The starting design is a nanobody, modelled with all three CDR loops against a patch of helix and loop on a Sphingobacterium thioredoxin family protein. All structures and effects described here come from computation, and none was measured in the laboratory.

Target sequence: MKPFRKYLWNILALVFFSCQGEASYDAPQKVSIEPALSDYEFIDIAGARHLLNDVKAENKLLIFYDPEGLQSQQQIAEMKKSTQLADLIKEERLRVVAICPVGDLNDWNTYKNTIPAQWINGFDIKGEASKKEFFAIKSYPTLLLINENNELLKRDADFQSLLLALDK

Starting nanobody: QVQLVESGGGLVQPGGSLRLSCAASGFTVSENLMYWVRQAPGKGPEWLSHMTQNDGRKKYTDSVKGRFTISRDNAKNTLYLQMNSLKPDDTAVYYCVALLNLENPSVYWGQGTQVTVSS

The two are predicted to dock like this:
């Protein structure tokens, strides 16, 4: 028996008006560009402090993950099998920054081999990740594609969609 | 070769009990993160419970907490799910899932066992 891949989900909501309503309906305004994240601190496996702004790359793929969470582990496993992702990393066009914002240091360290050495593996030592509106963490995993200035390029549950946003 | 084989499913009346087994080969259950997952008809997979490697900490989703118990028998290399106070909503295919603590960790799924809770 071979393992099979987990299904990915996107949800859309529809809103209807009644025919006699006095309510005025305007389409929701979407912010097309979010503010750049100014700073965010994490520590690596060696305990060294890092600021996200100090991670230099043309593009960064952020993944906020729960090392005990099945959905996080399945997403990480899928990303590790992606030759497109591996090629982007090898070409230095992208860095992956994987941050654990849950549990304690011992739990995180127990699963350190989950994250490949080619990726950055960090822990949210100050507990700030879930409080940052820019990250918009509602569940794990949460993925964001950002540029060299930490400006949001795309947010999506499907990492393949994020890679396509790089157009190369 | 890694293998996970679930058994112990079947038809049971509401309020009844079942114990699911997951016989593992190719790896040691106690050294790996083990999960129970179910998939009801027309729904996506639902995580139910997991048991951490070595220290064996147990966690449960709210809908099964107090009714289901995850455990393992290291001598038999087997994971268990004891299911009590079963409800029709528990009807699903139940899967054993492992995150293998290899140099490059990976997720493996069993074939599943059917549980049907009906009068």
């Amino acid at each position: 028996m071979k393992p099979f891949r987990k299904y990915l989900w996107n949800i859309l909501a529809l809103v209807f008006f009644s025919c006699q309503g006095e309510a005025s309906y305007d389409a929701p305004q979407k912010v097309s560009i979010e503010p750049a994240l100014s700073d965010y601190e994490f520590i690596d496996i060696a305990g060294a402090r890092h600021l996200l702004n100090d991670v230099k790359a043309e593009n960064k793929l952020l993944i906020f993950y729960d090392p005990e969470g099945l959905q996080s582990q399945q997403q990480i496993a899928e990303m590790k099998k992606s030759t497109q992702l591996a090629d982007l990393i090898k070409e230095e066009r992208l860095r992956v920054v994987a941050i654990c914002p849950v549990g304690d240091l011992n739990d995180w360290n127990t699963y350190k081999n989950t994250i490949p050495a080619q990726w950055i593996n960090g822990f949210d030592i100050k507990g700030e990740a879930s409080k940052k509106e820019f990250f918009a963490i509602k569940s794990y995993p949460t993925l964001l594609l950002i540029n060299e200035n930490n400006e949001l390029l795309k947010r999506d549950a499907d990492f393949q969609s994020l890679l396509l946003a790089l157009d190369k | 070769q890694v293998q996970l084989v679930e058994s112990g499913g079947g038809l049971v009346q509401p309020g009844g009990s079942l114990r699911l087994s997951c016989a593992a080969s190719g790896f040691t259950v106690s050294e790996n993160l083990m999960y129970w997952v179910r998939q009801a008809p027309g729904k996506g997979p639902e995580w139910l419970s997991h048991m951490t490697q070595n220290d064996g900490r147990k966690k449960y989703t709210d809908s099964v907490k107090g009714r289901f118990t995850i455990s393992r028998d290291n001598a038999k290399n087997t994971l268990y799910l004891q299911m009590n106070s079963l409800k029709p909503d528990d009807t699903a295919v139940y899967y054993c899932v492992a995150l293998l603590n290899l140099e490059n960790p990976s997720v493996y799924w069993g074939q599943g066992t059917q549980v049907t809770v009906s009068s």

Numbering is sequential along each chain rather than by an antibody scheme, and residues are the binder's unless marked as the target's. Leu33, Tyr35, His50, Arg57 and Lys59 gather around target Glu68, in a loop, while CDR3 lies along the neighbouring helices.

## Trial 1: positions 35 and 52

Tyr35 hydrogen-bonds to the backbone of target Glu68 and rests against target Leu70, while Thr52 grazes target Glu68 and Tyr111. What happens with p.Tyr35His and p.Thr52Pro?

The pair is expected to hurt badly. His35 bonds to target Gln73 instead, the pose shifts, and Arg57 loses its salt bridge to target Glu68. Disruption around that glutamate is the likely cost.

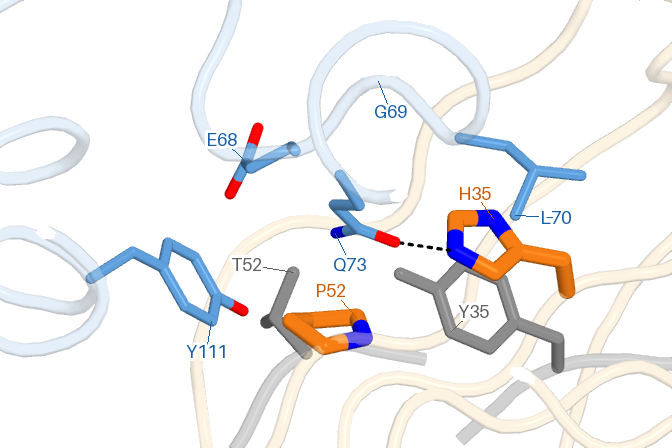
The sites of p.Tyr35His and p.Thr52Pro, old side chains gray and new ones orange, with target Glu68, Leu70, Gln73 and Tyr111 in blue. These views use one predicted model apiece and draw its polar contacts as dashes; some don't hold up in repeat predictions, and the text doesn't count them.

## Trial 2: positions 53 and 104

Gln53 lies against target Thr110, and Asn104 hydrogen-bonds to target Lys80. How do p.Gln53Pro and p.Asn104Asp fare?

Together they are expected to help, and both enter the reference, the best design so far. Neither new residue makes much contact, but in the shifted pose Leu99, Asn101 and Leu102 reach target Thr114, Thr110 and Asn113, respectively. The benefit may be indirect.

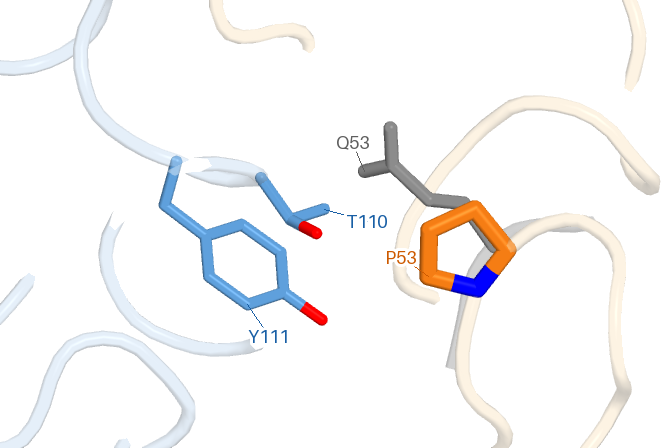
p.Gln53Pro beside target Thr110 and Tyr111.

## Trial 3: positions 35 and 101

Tyr35 and Asn101 hydrogen-bond to the target backbone, at Glu68 and Thr110. What follows from p.Tyr35Leu with p.Asn101Gly?

This is expected to hurt severely. No reliable pose emerges, so contacts cannot explain the result.

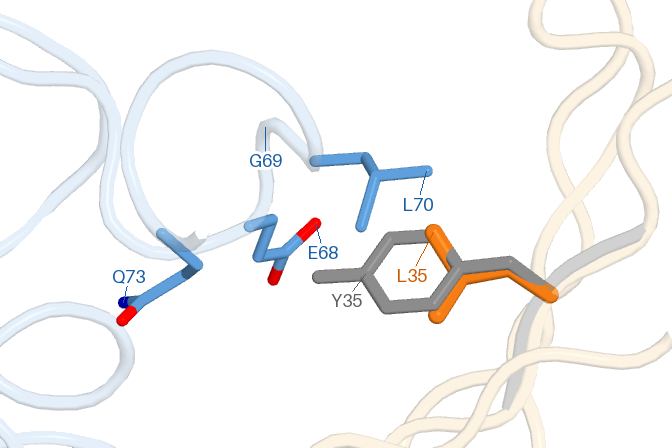
p.Tyr35Leu overlaid on the earlier pose, near target Glu68 and Leu70.

## Trial 4: position 107

Val107 now sits against target Gln73 and Gln74. Does the extra carbon of p.Val107Ile matter?

It is expected to help, and the reference takes it up. Ile107 meets the same glutamines, perhaps covering their aliphatic stems better, although Leu99 leaves target Thr114.

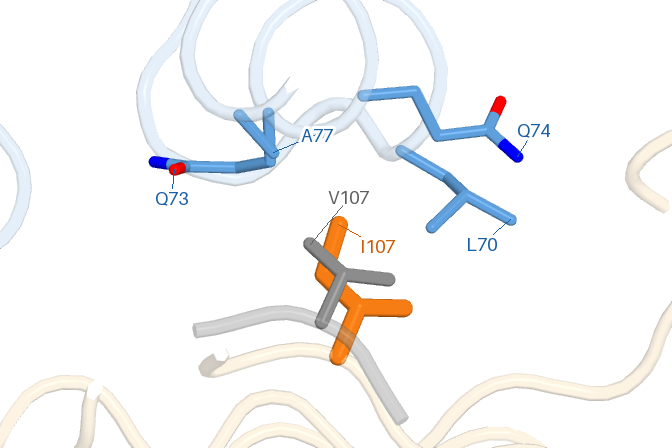
p.Val107Ile facing target Gln73 and Gln74.

## Trial 5: positions 101 and 107

Asn101 bonds to the backbone of target Thr110, and Ile107 covers target Gln73 and Gln74. What about p.Asn101Ser with p.Ile107Thr?

They are expected to hurt greatly. Ser101 finds no lasting partner and Thr107 only brushes target Leu70. Asp104 gains a salt bridge to target Lys80 as the pose shifts, apparently too little to repay the lost contacts.

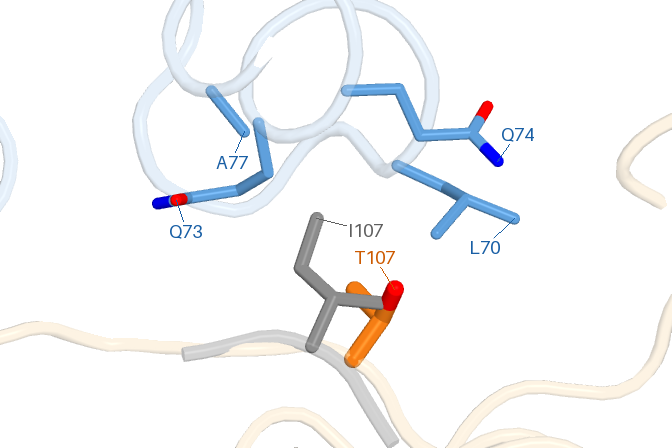
p.Ile107Thr near target Leu70, Gln73 and Gln74.

## Trial 6: positions 99 and 101

Leu99 touches target Gln73 and Tyr111, and Asn101 still bonds to target Thr110. Where does p.Leu99Ile with p.Asn101Ser lead?

The combination is expected to hurt considerably. The binder moves, Ile99 loses target Tyr111, and Ser101 meets target Asn113. Despite gains elsewhere, CDR3 may fit this helix less well.

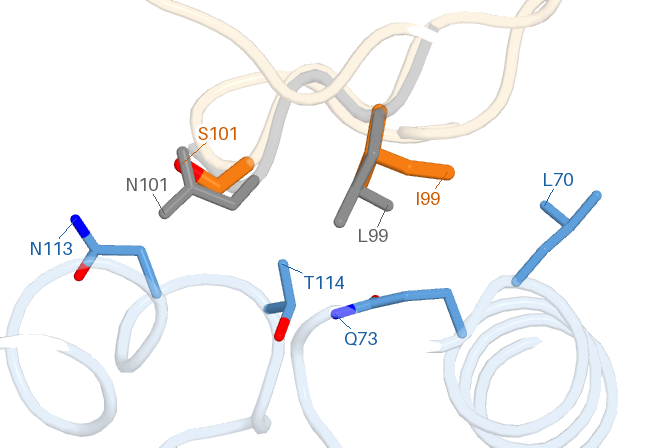
p.Leu99Ile and p.Asn101Ser near target Gln73 and Asn113, with the old binder overlaid on the new pose.

## Trial 7: position 102

Leu102 leans on target Asn113. What does a negative charge, through p.Leu102Asp, do here?

Little change is expected, and the reference stands. Asp102 just skims that asparagine in a shifted pose, suggesting the leucine contributes little.

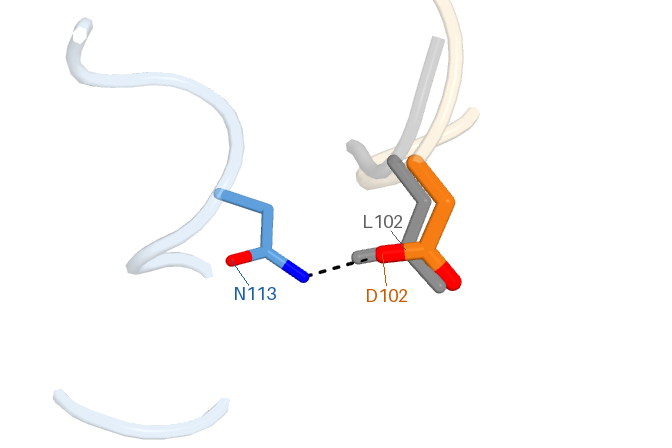
p.Leu102Asp beside target Asn113, with the old binder overlaid on the new pose.

## Trial 8: position 101

Asn101 offers a hydrogen bond to the backbone of target Thr110. How does p.Asn101Leu, similar in size but nonpolar, compare?

The mutation is expected to help and joins the reference. Leu101 and Pro53 settle against target Tyr111, which Leu99 leaves, and the Pro105 backbone bonds to target Lys80. Hydrophobic contact with the ring plausibly outweighs the lost bond.

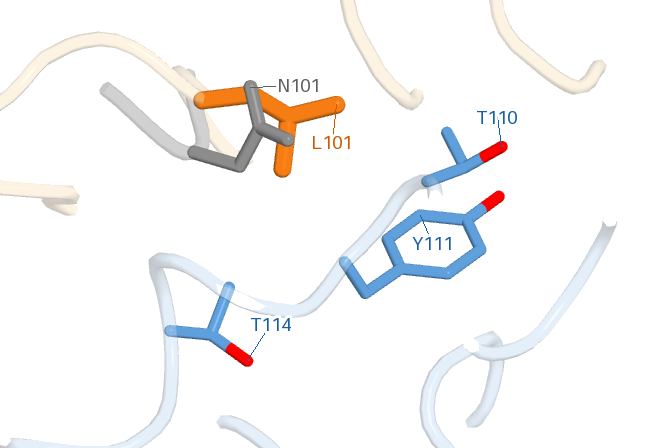
p.Asn101Leu among target Thr110, Tyr111 and Thr114.

## Trial 9: positions 105 and 107

Besides bonding to target Lys80, Pro105 rests on target Asn113 and Thr114, while Ile107 covers target Gln73 and Gln74. What comes of p.Pro105Arg with p.Ile107Val?

These are expected to hurt a great deal. In a shifted pose, Arg105 touches target Lys80 without the hydrogen bond, and Val107 moves to target Leu70. Adjacent positive charges, a looser loop or the smaller valine could each contribute.

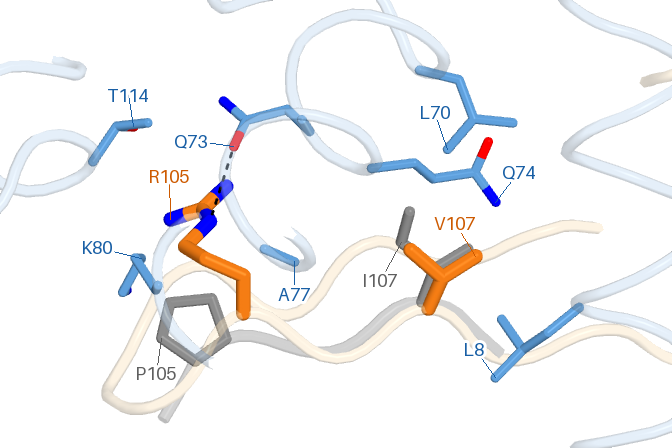
p.Pro105Arg and p.Ile107Val near target Leu70, Lys80 and Thr114, with the old binder overlaid on the new pose.

## Trial 10: positions 97 and 107

Val97 scarcely reaches target Leu70, and Ile107 spans target Gln73 and Gln74. What if p.Val97Tyr accompanies p.Ile107Val?

The exchange is expected to hurt. Tyr97 now presses on target Leu70, but Val107 loses target Gln74, which may matter more, given trial 4.

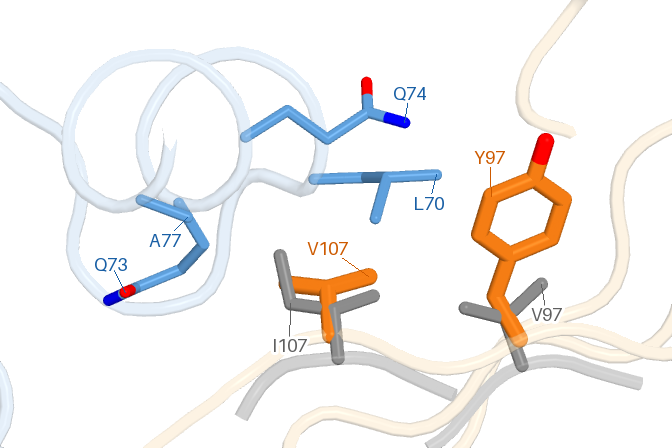
p.Val97Tyr and p.Ile107Val beside target Leu70, Gln73 and Gln74.

## Trial 11: positions 35 and 101

Tyr35 holds the target's Glu68 backbone, Gly69 and Leu70, while Leu101 meets target Tyr111. How does p.Tyr35His with p.Leu101Tyr turn out?

The expected effect is about neutral, so neither is kept. His35 retains only target Leu70 and Lys59 loses its salt bridge, but His50 takes over the backbone bond and Tyr101 covers target Thr110 and Tyr111. Gains and losses may cancel.

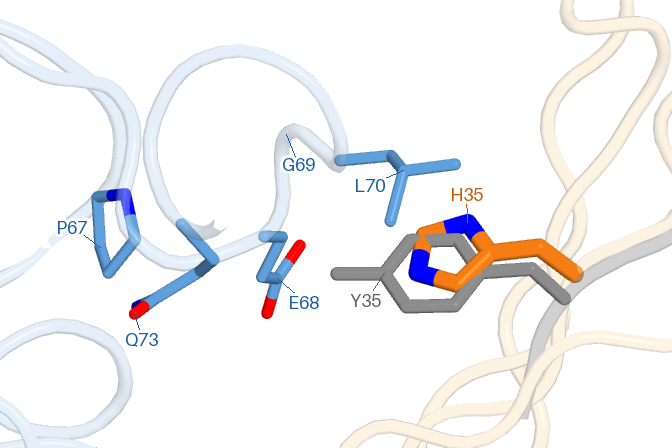
p.Tyr35His alongside target Glu68, Gly69 and Leu70.

## Trial 12: position 59

Lys59 forms a salt bridge with target Glu68. Does p.Lys59Arg make a difference?

It is expected neither to help nor to hurt, and lysine stays. Arg59 hardly reaches the glutamate, so this bridge seems dispensable.

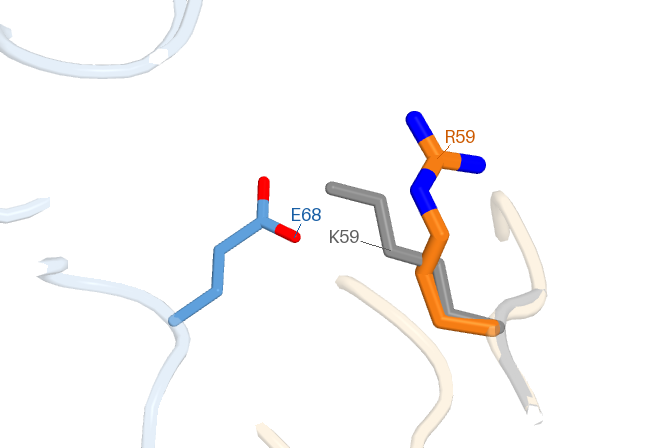
p.Lys59Arg next to target Glu68.

## Trial 13: position 104

Asp104 makes only glancing contact with target Lys80. What does removing its charge with p.Asp104Gln bring?

No real change is expected, and the reference remains. Gln104 has no stable partner and Pro105 loses its hydrogen bond, suggesting that target Lys80 is a minor anchor.

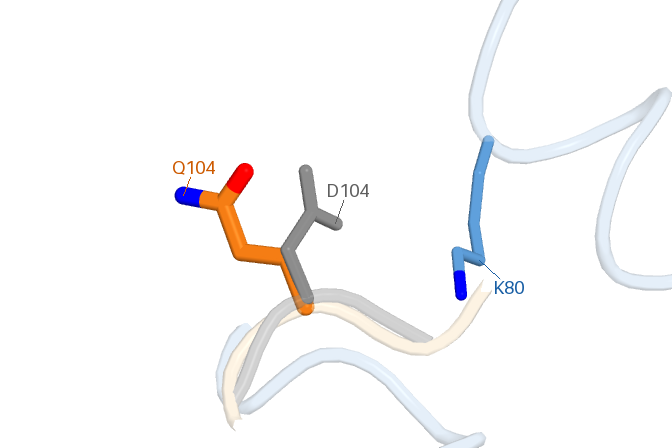
p.Asp104Gln near target Lys80.

## Trial 14: positions 33 and 57

Leu33 nestles against target Glu68 and Tyr111, and Arg57 forms salt bridges with target Glu68 and Asp107. How do p.Leu33Trp and p.Arg57Met play out?

Jointly they are expected to hurt. The binder adopts a different pose, with both new residues against target Tyr111 and those bridges gone. Added bulk, lost charge or both may be responsible.

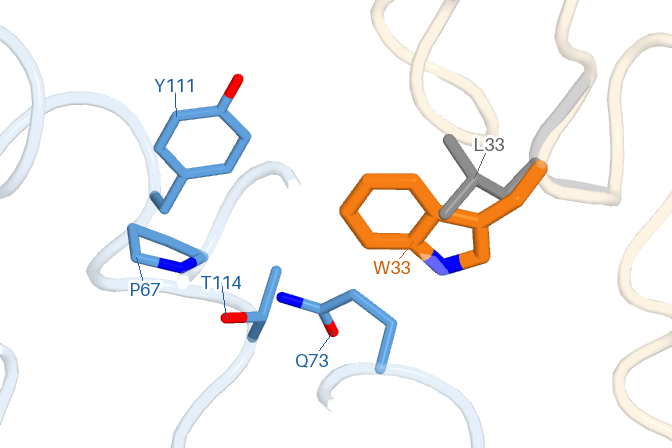
p.Leu33Trp near target Gln73, Tyr111 and Thr114, with the old binder overlaid on the new pose.

## Trial 15: positions 59 and 107

Lys59 pairs with target Glu68, and Ile107 lies on target Gln73 and Gln74. What results from p.Lys59Arg plus p.Ile107Thr?

This pairing is expected to hurt. Arg59 has no steady partner, and Thr107 merely grazes target Leu70. Since p.Lys59Arg alone is neutral, losing the isoleucine's packing is the probable cause.

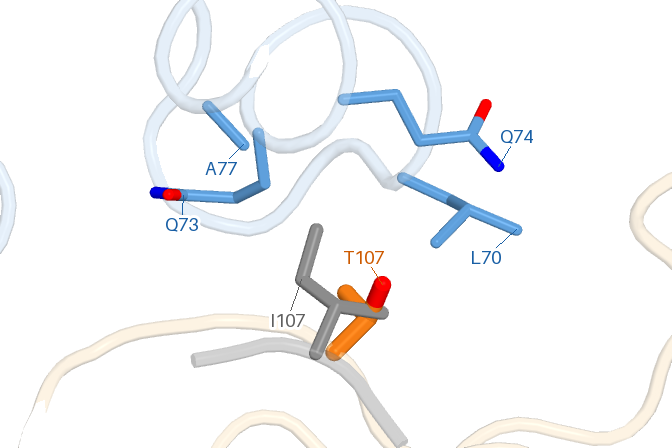
p.Ile107Thr facing target Leu70, Gln73 and Gln74.

## Trial 16: positions 52 and 57

Thr52 now abuts target Glu68, and Arg57 bridges target Glu68 and Asp107. What is the effect of p.Thr52Met with p.Arg57Tyr?

They are expected to hurt heavily. Met52 adds contact with target Tyr111, but Pro53 loses it and Tyr57 holds nothing consistently. The missing salt bridges are again suspects, though no trial isolates them.

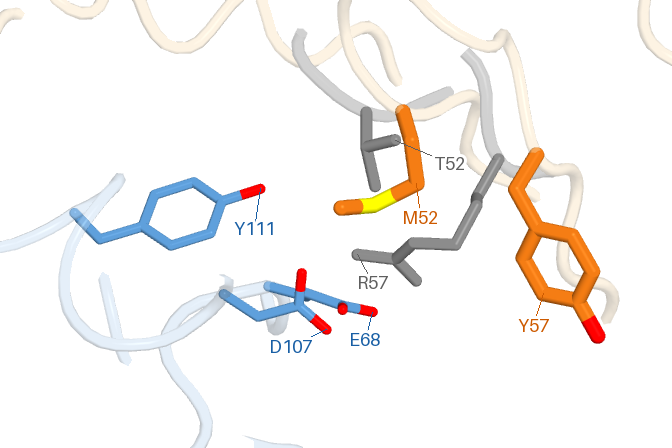
p.Thr52Met and p.Arg57Tyr with target Glu68, Asp107 and Tyr111.

## Trial 17: position 33

Leu33 touches target Glu68 and Tyr111. How does an aromatic ring fare there, with p.Leu33Phe?

It is expected to hurt. Phe33 keeps both partners, so the contacts offer no clear explanation.

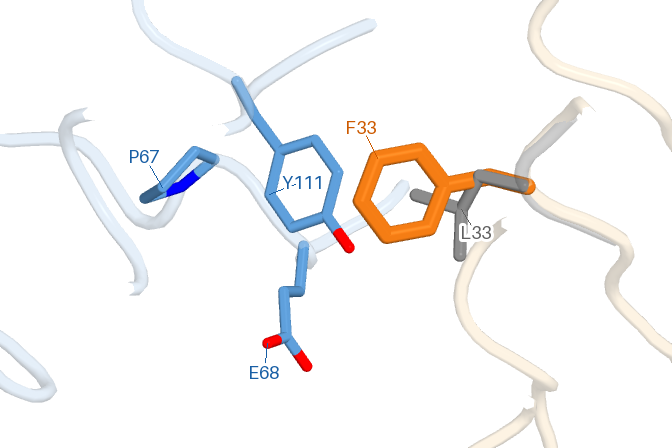
p.Leu33Phe near target Glu68 and Tyr111, with the old binder overlaid on the new pose.

## What the target wants

The best design is the reference from trial 8, carrying p.Gln53Pro, p.Asn101Leu, p.Asn104Asp and p.Val107Ile. Together these are expected to help greatly relative to the start, and the interface is confidently predicted.

Final sequence: QVQLVESGGGLVQPGGSLRLSCAASGFTVSENLMYWVRQAPGKGPEWLSHMTPNDGRKKYTDSVKGRFTISRDNAKNTLYLQMNSLKPDDTAVYYCVALLLLEDPSIYWGQGTQVTVSS

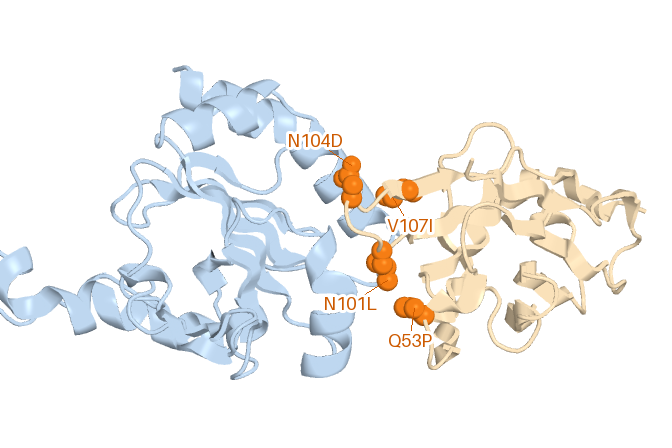
The final complex, target pale blue and binder pale orange, with mutated side chains as orange spheres.

The predictions favor polar partners around target Glu68: a hydrogen bond to its backbone, supplied here by Tyr35, and a positive Arg57 that also reaches target Asp107. Around target Tyr111 they favor nonpolar contact from Leu33, Pro53 and Leu101. Along the helices they prefer isoleucine at binder position 107, against target Gln73 and Gln74, with Pro105 retained.

Positions 59, 102 and 104 tolerate the single mutations tried. The predictions discourage aromatic bulk at 33 and smaller side chains at 107. On the weaker evidence of paired mutations, they also argue against serine or glycine at 101 and against removing the charge at 57.